The target is the DNA-invertase Hin from Bacillota: MSKIGYIRVSTEHQETARQQEIMCDYQVDRIFSEKLSGANTDRPQFRAMLDYVREGDTLYVESISRLGRSTKDLLNIIDTLTEKGVCLCQ

The starting binder is an antibody Fv: VH: QVQLQQSDAELVKPGASVKISCKASGYDFAQFGMHWAKQKPEQGLEWIGYILPELGAAKYNEKFKGKATLTADKSSSTAYMQLNSLTSEDSAVYFCKRAYKGHWGQGTTLTVSS VL: DIQMTQSPASLSVSVGETVTITCRASENIKNYLAWYQQKQGKSPQLLVYAASKLGDGVPSRFSGSGSGTQYSLKINSLQSEDFGSYYCQHSYKLPRTFGGGTRLEIK

The two are predicted to dock like this:
């Protein structure tokens, strides 16, 4: 049972610092940090995180609404986590 | 194979500062939190604080705020704990511990003696 | 802060006996509990995480149980290498407090 963080890093220093403070307050055991890329929507850290998490884990994200690229994508992600028994927290 | 190698024992005078290091190998140092703990002779363990090297952000047990400062150097895969304004109450063994699967450093003995 | 009350503080037992050590949390820690073994002059080593899951390479004579505020570590058929100190620690929230420890001595 682990605390897992996923964040997306941008050039907004103040926003990034706030996200970092929140993750540290949750004392996440492992963090997956995705660098935002202009045209590229590939998320290798997100895929690695999904492969890593397991039943009983808690996944902390900065914003659930920003986790998916569309409403359908978000619902599929939530279904995947639910099937794995992973708790999603914002 | 995960290893946490701490710096050597320190003998220091009251009022001094020390910086204890914890060099990590065998895993992605930046992605895992690092915890620090204190153990005095014949006493239990106390949690000092936590740092997440990817973020460079730390949280402290209130008891150790102002006493301990946690930092991390991602390029050398090394976490540091600085202890300030040392007194005999700071004499202890200090451990680093990775925030997953219970990997501990070997401990660093600090002796504060006048 | 969550207080972790560990008992007994010490215990003298013979090889082959079964030992139970308990840890009580001052509030529900939702199975965010680990057990560590510390041999004289060594660093602690993980025995149990998530209240009941064995760490890598930990002998099956060790088992963890409990939920909510009450947790136990059980050692079946005690071996001579099992003497030392045992600590529980919660990881539910900050600070991650430890139990006071149990010194296990071989009679």
């Amino acid at each position: 049972m682990s605390k897992i963080g996923y964040i997306r890093v941008s050039t907004e220093h103040q926003e990034t610092a706030r996200q970092q403070e929140i993750m540290c307050d949750y004392q996440v055991d492992r963090i997956f940090s995705e660098k935002l890329s202009g045209a590229n929507t590939d998320r290798p850290q997100f895929r690695a995180m999904l492969d890593y998490v397991r039943e009983g884990d808690t996944l902390y994200v900065e914003s659930i609404s920003r986790l998916g690229r569309s409403t359908k994508d978000l619902l599929n992600i939530i279904d995947t986590l639910t099937e794995k028994g992973v708790c999603l927290c914002q | 194979q995960v290893q946490l190698q701490q710096s050597d024992a320190e003998l220091v005078k009251p009022g001094a500062s020390v910086k204890i290091s914890c060099k990590a190998s065998g895993y992605d140092f930046a992605q895992f939190g690092m915890h620090w703990a204190k153990q005095k002779p014949e006493q239990g363990l106390e949690w000092i604080g936590y740092i997440l090297p990817e973020l460079g952000a730390a949280k402290y047990n209130e008891k150790f705020k102002g006493k301990a400062t946690l930092t991390a150097d991602k390029s050398s895969s090394t976490a540091y704990m600085q202890l300030n304004s040392l007194t005999s109450e700071d004499s202890a063994v200090y451990f680093c511990k990775r925030a997953y699967k219970g990997h501990w450093g070997q401990g660093t003995t600090l002796t504060v003696s006048s | 802060d969550i207080q972790m009350t560990q008992s007994p503080a010490s215990l003298s037992v013979s090889v082959g006996e079964t030992v139970t050590i308990t840890c009580r949390a001052s509030e529900n820690i939702k199975n965010y509990l680990a057990w560590y073994q510390q041999k004289q002059g060594k660093s602690p080593q993980l025995l149990v995480y998530a209240a009941s899951k064995l760490g890598d390479g930990v002998p099956s004579r060790f088992s963890g149980s409990g939920s909510g505020t009450q947790y136990s570590l059980k050692i079946n058929s005690l071996q001579s290498e099992d003497f030392g100190s045992y600590y529980c620690q919660h990881s539910y929230k900050l600070p991650r407090t430890f139990g006071g420890g149990t010194r296990l001595e071989i009679k």

The site centres on target residues Gln20 to Ser33, which run through a helix, a loop and a strand, and takes in the target's N-terminus, Met1 to Lys3. Numbering is sequential along each chain, not by an antibody scheme. Every complex here is a model, and every binding outcome is predicted from it, not measured. Each step alters the template, the best design so far.

## Step 1: Heavy-chain L52M+A99K

Heavy-chain Leu52 rests on target Ile31, and heavy-chain Ala99 on target Asp29. What's the likely effect of L52M+A99K? A predicted loss in binding, so the template stays. The methionine adds target Val28 and Arg30, and the lysine forms a salt bridge with Asp29, so the contacts don't explain the loss.

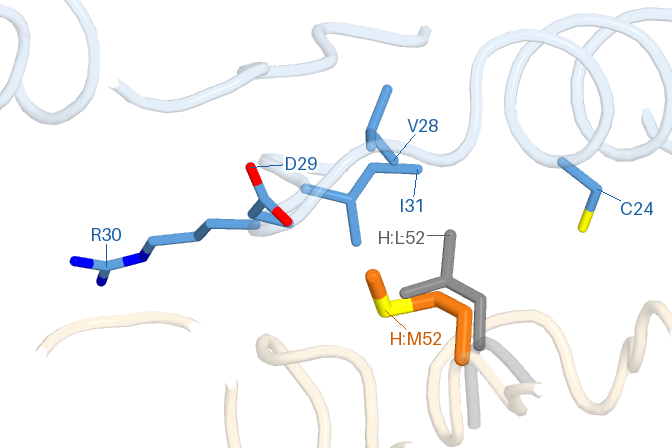
Heavy-chain L52M near target Val28, Arg30 and Ile31, with the old side chain gray, the new one orange and target residues blue. In every panel, a dashed line is a polar contact in that particular model; some don't hold up in repeat predictions, and the text doesn't count them.

## Step 2: Heavy-chain Y50N

Heavy-chain Tyr50 lies against target Gln27 and hydrogen-bonds to the Val28 backbone. Is Y50N likely to harm binding? Yes, it is predicted to be very harmful. The complex can no longer be modelled reliably. Asparagine is probably too short to replace the ring and its hydroxyl.

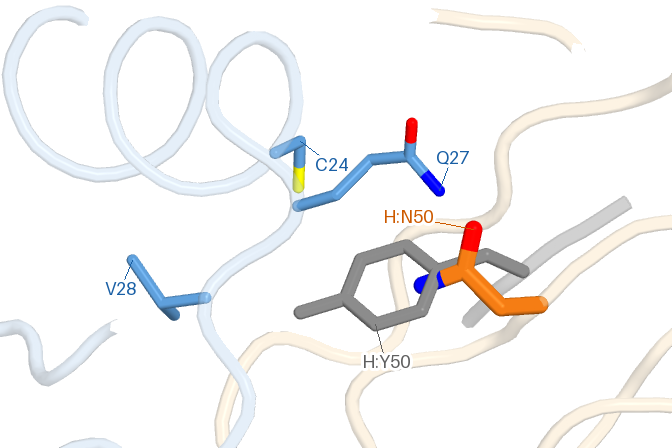
Heavy-chain Y50N with target Cys24, Gln27 and Val28.

## Step 3: Heavy-chain K59R

Heavy-chain Lys59 forms salt bridges with Glu21 and Asp25 on the target helix. How would you characterise K59R? Neutral: predicted binding is about the same, and lysine stays. Arginine keeps both bridges and adds a hydrogen bond to the Glu21 backbone, suggesting that either cation suits this acidic patch.

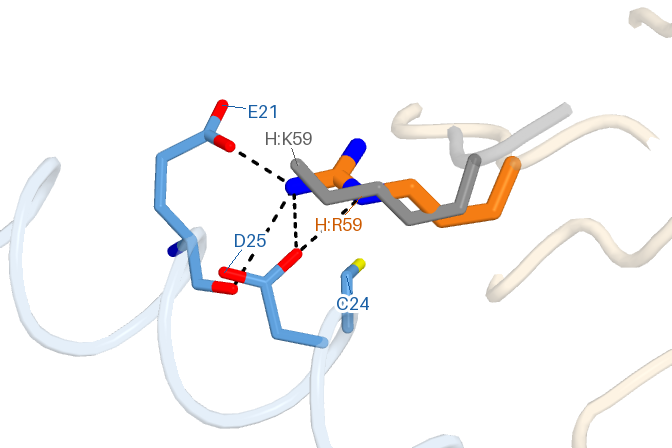
Heavy-chain K59R with target Glu21, Cys24 and Asp25.

## Step 4: Heavy-chain A30G+Q31W

Heavy-chain Ala30 grazes target Ile31. Heavy-chain Gln31 pairs backbones with that residue and hydrogen-bonds to target Arg30 and Gln45. Briefly: A30G+Q31W and binding? The pair is predicted to impair it severely, and no dependable binding arrangement emerges. Tryptophan may crowd a polar spot, or glycine may loosen the loop.

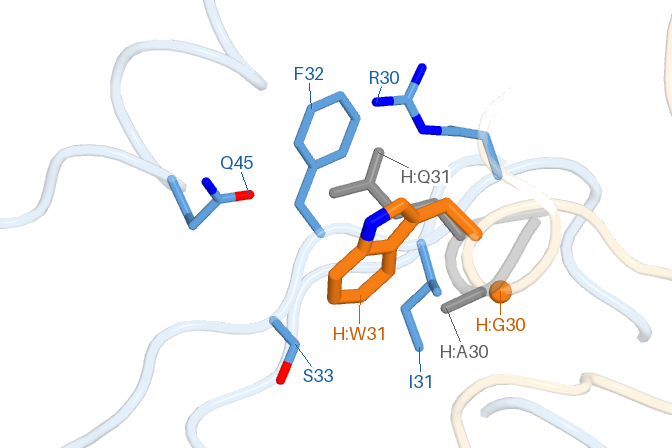
Heavy-chain A30G+Q31W with target Arg30, Ile31 and Gln45.

## Step 5: Heavy-chain Y50G+L55V, light-chain S91G

Heavy-chain Tyr50 holds target Gln27 and Val28, heavy-chain Leu55 touches target Gln20 and Ile31, and the light-chain Ser91 backbone hydrogen-bonds to target Lys3. Which way does predicted affinity move with Y50G+L55V+S91G? Downward. Both glycines only brush the target, and valine keeps Gln20 alone. Nearby binder residues gain contacts, but apparently too little to offset the smaller side chains.

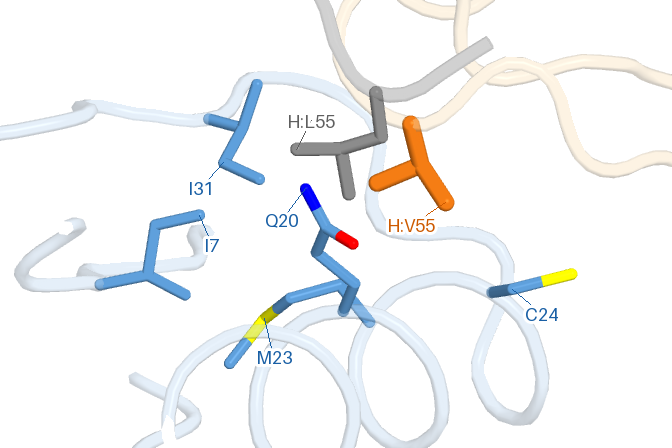
Heavy-chain L55V with target Gln20 and Ile31.

## Step 6: Heavy-chain Q31E

Recall that heavy-chain Gln31 hydrogen-bonds to target Arg30 and Gln45. What's the likely effect of Q31E? Binding is predicted to weaken. Glutamate gains a salt bridge to Arg30 but loses Gln45. Perhaps the amide, which both donates and accepts hydrogen bonds, serves these two partners better than a charge does.

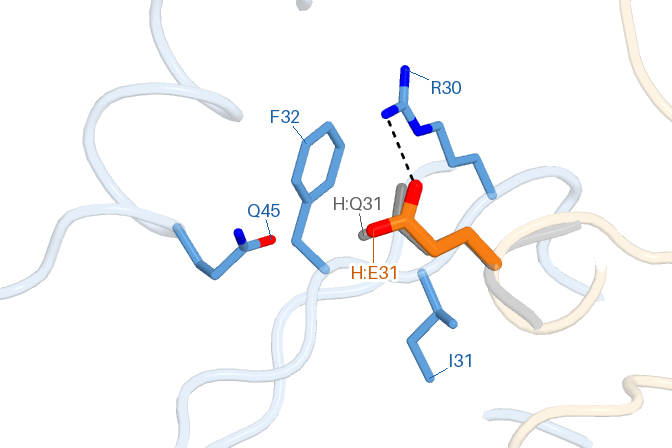
Heavy-chain Q31E with target Arg30, Ile31 and Gln45.

## Step 7: Heavy-chain L55F+K59R, light-chain S91E

Heavy-chain Leu55 meets target Gln20 and Ile31, heavy-chain Lys59 the acidic patch, and light-chain Ser91 target Lys3. Is L55F+K59R+S91E likely to be harmful? No, it is predicted to be beneficial, and all three enter the template.

Phenylalanine additionally reaches target Ile7, arginine keeps the salt bridges, and glutamate keeps the backbone bond to Lys3. Since K59R alone is neutral, fuller hydrophobic packing or an acid near Lys3 may be responsible, but neither is tested separately.

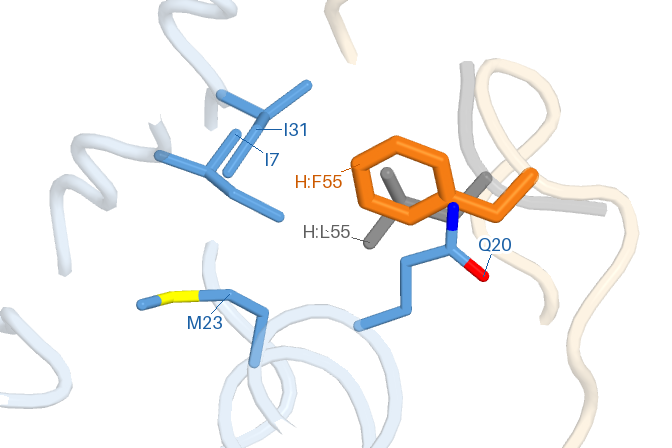
Heavy-chain L55F with target Ile7, Gln20 and Ile31.

## Step 8: Heavy-chain A99R

Heavy-chain Ala99 sits against target Asp29. How would you characterise A99R? Neutral: modelled binding hardly changes, so alanine stays. Arginine forms a salt bridge with Asp29 and bonds to the target's Met1 backbone, while light-chain Tyr32 loses its hydrogen bond to target Thr58. The gains and costs may cancel.

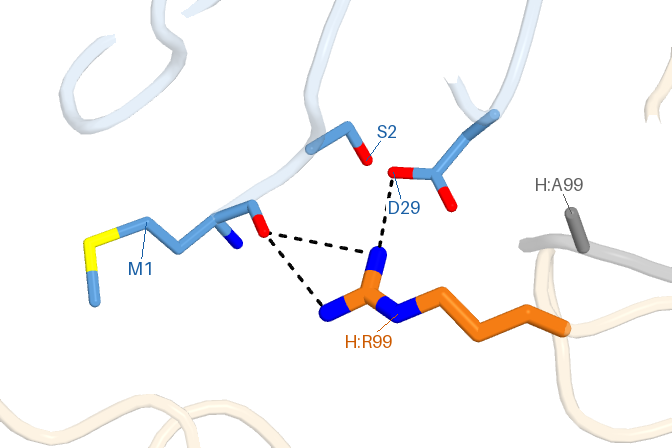
Heavy-chain A99R with target Met1, Ser2 and Asp29.

## Step 9: Heavy-chain F32W+L52A+R59L

Heavy-chain Phe32 leans on target Arg30, heavy-chain Leu52 on target Cys24 and Ile31, and heavy-chain Arg59 pairs with the acidic patch. Briefly: F32W+L52A+R59L and binding? They are expected to impair it. Tryptophan still meets Arg30, but alanine scarcely reaches Ile31 and leucine cannot form salt bridges. Either loss could account for the decline.

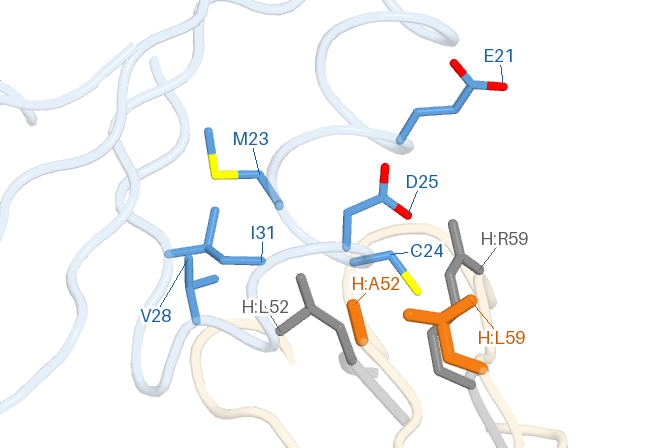
Heavy-chain L52A+R59L with target Glu21, Cys24, Asp25 and Ile31.

## Step 10: Light-chain N31D+Y32L

Light-chain Asn31 skims target Met1, while light-chain Tyr32 covers target Met1 and Lys3 and hydrogen-bonds to Thr58. Where does predicted affinity move with N31D+Y32L? Nowhere much, and the template stands. Aspartate finds no lasting partner and leucine only grazes Lys3, which suggests that the tyrosine's contacts are dispensable.

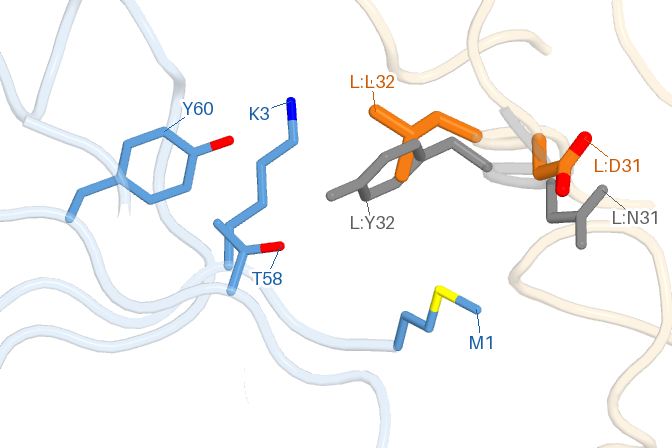
Light-chain N31D+Y32L with target Met1, Lys3 and Thr58.

## Step 11: Heavy-chain F32K+F55N

Heavy-chain Phe32 lies along target Arg30, and heavy-chain Phe55 against target Ile7, Gln20 and Ile31. What's the likely effect of F32K+F55N? A large predicted loss in binding, with no trustworthy model of the complex. Lysine may repel Arg30, and asparagine may suit the isoleucines poorly, but the two effects cannot be separated.

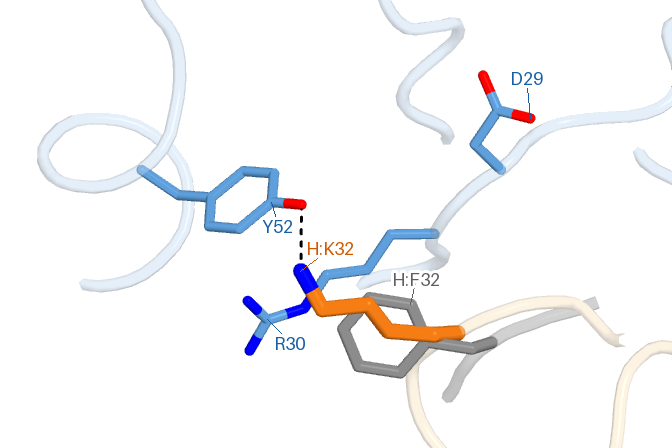
Heavy-chain F32K with target Asp29, Arg30 and Tyr52.

## Step 12: Heavy-chain A57L

Heavy-chain Ala57 touches only target Cys24. Is A57L likely to harm binding? No, it is expected to help, and it joins the template. Leucine spans target Gln20, Glu21 and Cys24, probably covering helix surface that alanine leaves open. Even polar residues offer carbon stems to pack against.

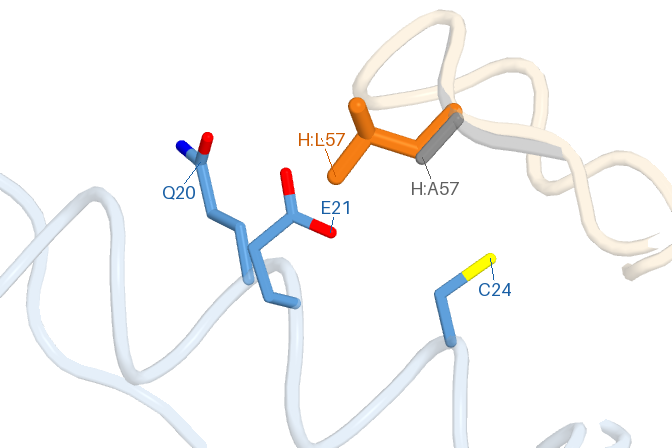
Heavy-chain A57L with target Gln20, Glu21 and Cys24.

## Step 13: Heavy-chain L52V+L57A

Heavy-chain Leu52 contacts target Ile31, and heavy-chain Leu57 the target helix. How would you characterise L52V+L57A? Unfavourable: predicted binding suffers. Both shorter side chains make only glancing contact. Undoing the previous substitution could explain this by itself, so valine's share is uncertain.

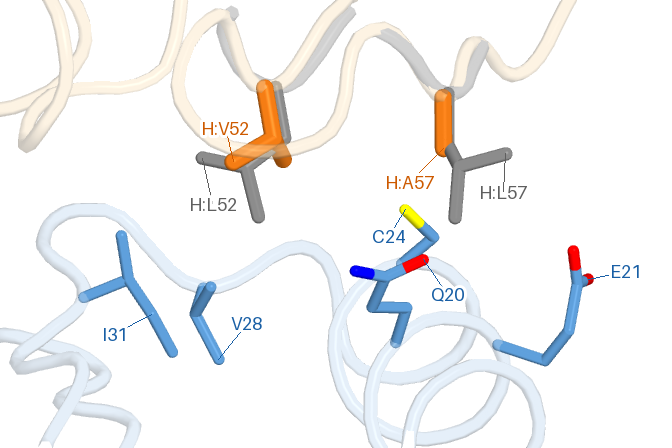
Heavy-chain L52V+L57A with target Gln20, Glu21, Cys24 and Ile31.

## Step 14: Heavy-chain F55R, light-chain K53R+K93F

Heavy-chain Phe55 covers target Ile7, Gln20 and Ile31. Light-chain Lys53 hydrogen-bonds to the backbone of target Glu55, and light-chain Lys93 brushes target Gln27. Briefly: F55R+K53R+K93F and binding? Badly impaired, in the model.

Heavy-chain Arg55 leaves both isoleucines, touching target Ala17 and Gln20. Light-chain Arg53 keeps the backbone bond, and light-chain Phe93 makes no stable contact. Putting a charge on a hydrophobic patch is a plausible cause, though it is not isolated.

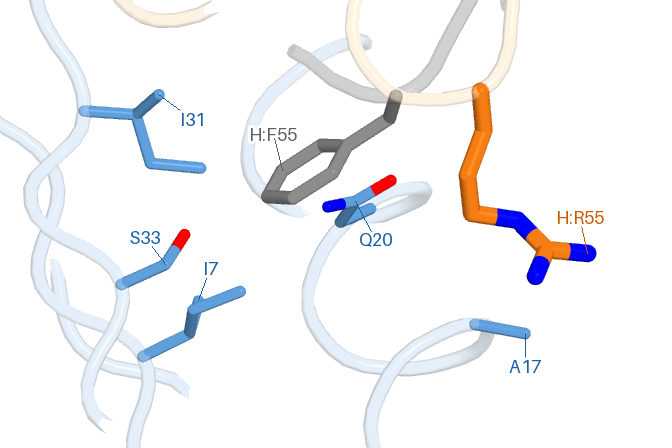
Heavy-chain F55R with target Ile7, Ala17, Gln20 and Ile31.

## Step 15: Heavy-chain L52Y, light-chain K53A

Heavy-chain Leu52 rests on target Ile31, and light-chain Lys53 bonds to the target's Glu55 backbone. Which direction does computed affinity take with L52Y+K53A? Downward. Alanine loses that bond. Tyrosine engages target Arg30 and the Ile31 backbone, but heavy-chain Gln31 loses its hold on both, so the larger ring may be displacing a useful neighbour.

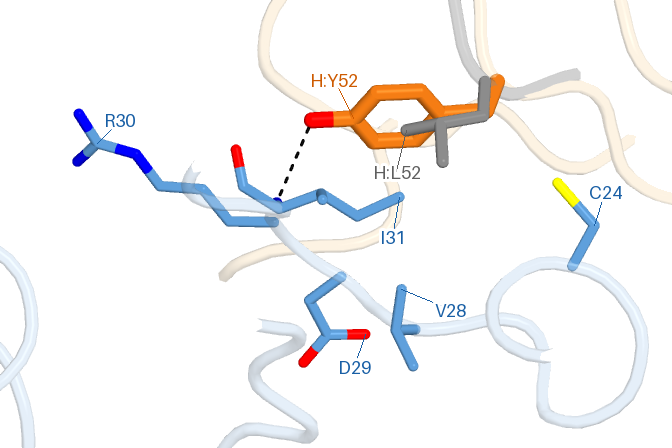
Heavy-chain L52Y with target Arg30 and Ile31.

## Step 16: Light-chain R96Q

Light-chain Arg96 hydrogen-bonds to the side chain and backbone of target Gln27, close to the like charge of target Lys3. What's the likely effect of R96Q? No real change is predicted, so arginine stays. Glutamine keeps the side-chain bond, and relief from repulsion may balance the lost backbone bond.

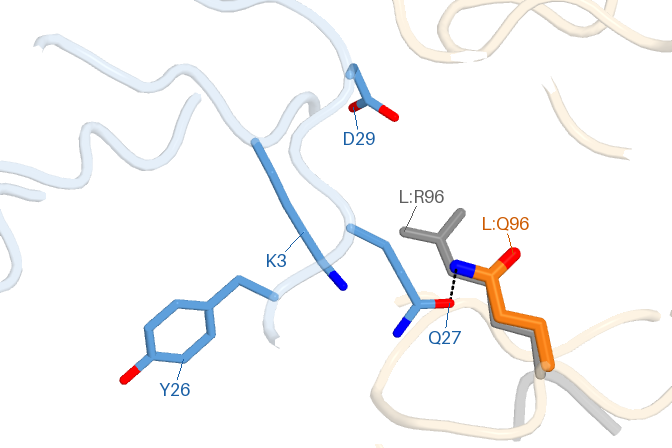
Light-chain R96Q with target Lys3, Gln27 and Asp29.

## Step 17: Heavy-chain F55I, light-chain Y32W

Heavy-chain Phe55 meets target Ile7, Gln20 and Ile31, and light-chain Tyr32 meets target Met1, Lys3 and Thr58. Is F55I+Y32W likely to be harmful? No, the predicted effect is beneficial, and both are kept.

Isoleucine settles on target Gln20 and Cys24, while tryptophan gives up Thr58 and spreads over target Met1, Ser2 and Lys3. A closer fit to the helix or broader cover of the N-terminus could explain the gain.

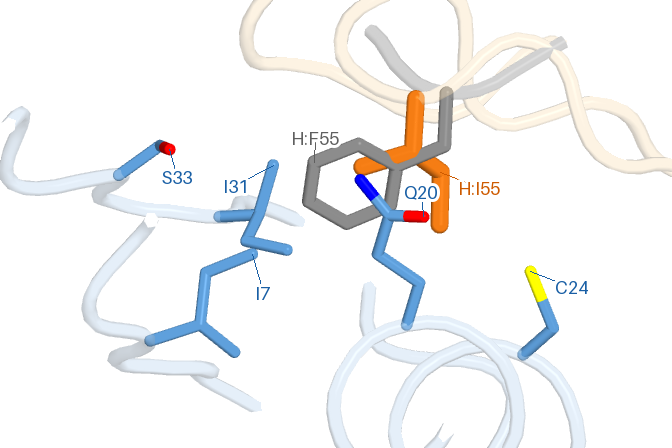
Heavy-chain F55I with target Ile7, Gln20, Cys24 and Ile31.

## What does this target want?

The best design overall is: VH: QVQLQQSDAELVKPGASVKISCKASGYDFAQFGMHWAKQKPEQGLEWIGYILPEIGLARYNEKFKGKATLTADKSSSTAYMQLNSLTSEDSAVYFCKRAYKGHWGQGTTLTVSS VL: DIQMTQSPASLSVSVGETVTITCRASENIKNWLAWYQQKQGKSPQLLVYAASKLGDGVPSRFSGSGSGTQYSLKINSLQSEDFGSYYCQHEYKLPRTFGGGTRLEIK

It carries heavy-chain L55I+A57L+K59R and light-chain Y32W+S91E. It is predicted to bind far better than the start, with a confidently modelled interface.

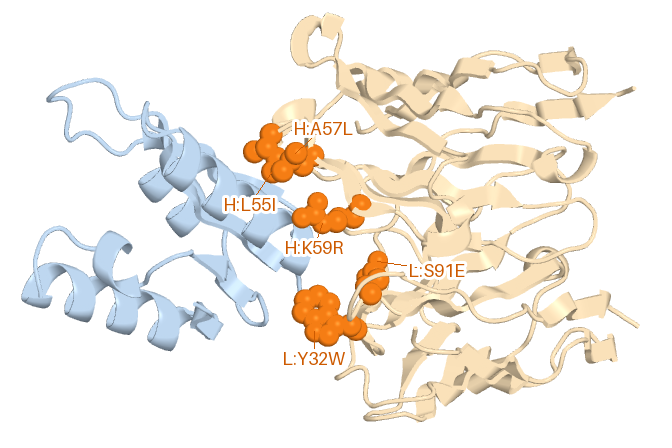
The final complex, with the target pale blue, the binder pale orange and side chains that differ from the start as orange spheres.

The predictions favour a hydrophobic heavy-chain CDR2 against the target's helix and strand. Leucine at 57 is the only gain traced to one substitution. Position 55 appears to suit isoleucine or phenylalanine, and 52 leucine, although both are varied only in combinations. Around this core, the models favour heavy-chain Tyr50 at target Gln27 and Val28, heavy-chain Gln31 and probably Phe32 at target Arg30, and a cation at heavy-chain 59 facing target Glu21 and Asp25. The light-chain contacts seem more tolerant.

The predictions argue against shrinking heavy-chain 50 or 57, replacing heavy-chain Gln31 or Leu52, and putting polar or charged residues at heavy-chain 55. They also give little reason to chase extra salt bridges, since those added at target Asp29 and Arg30 bring no predicted gain.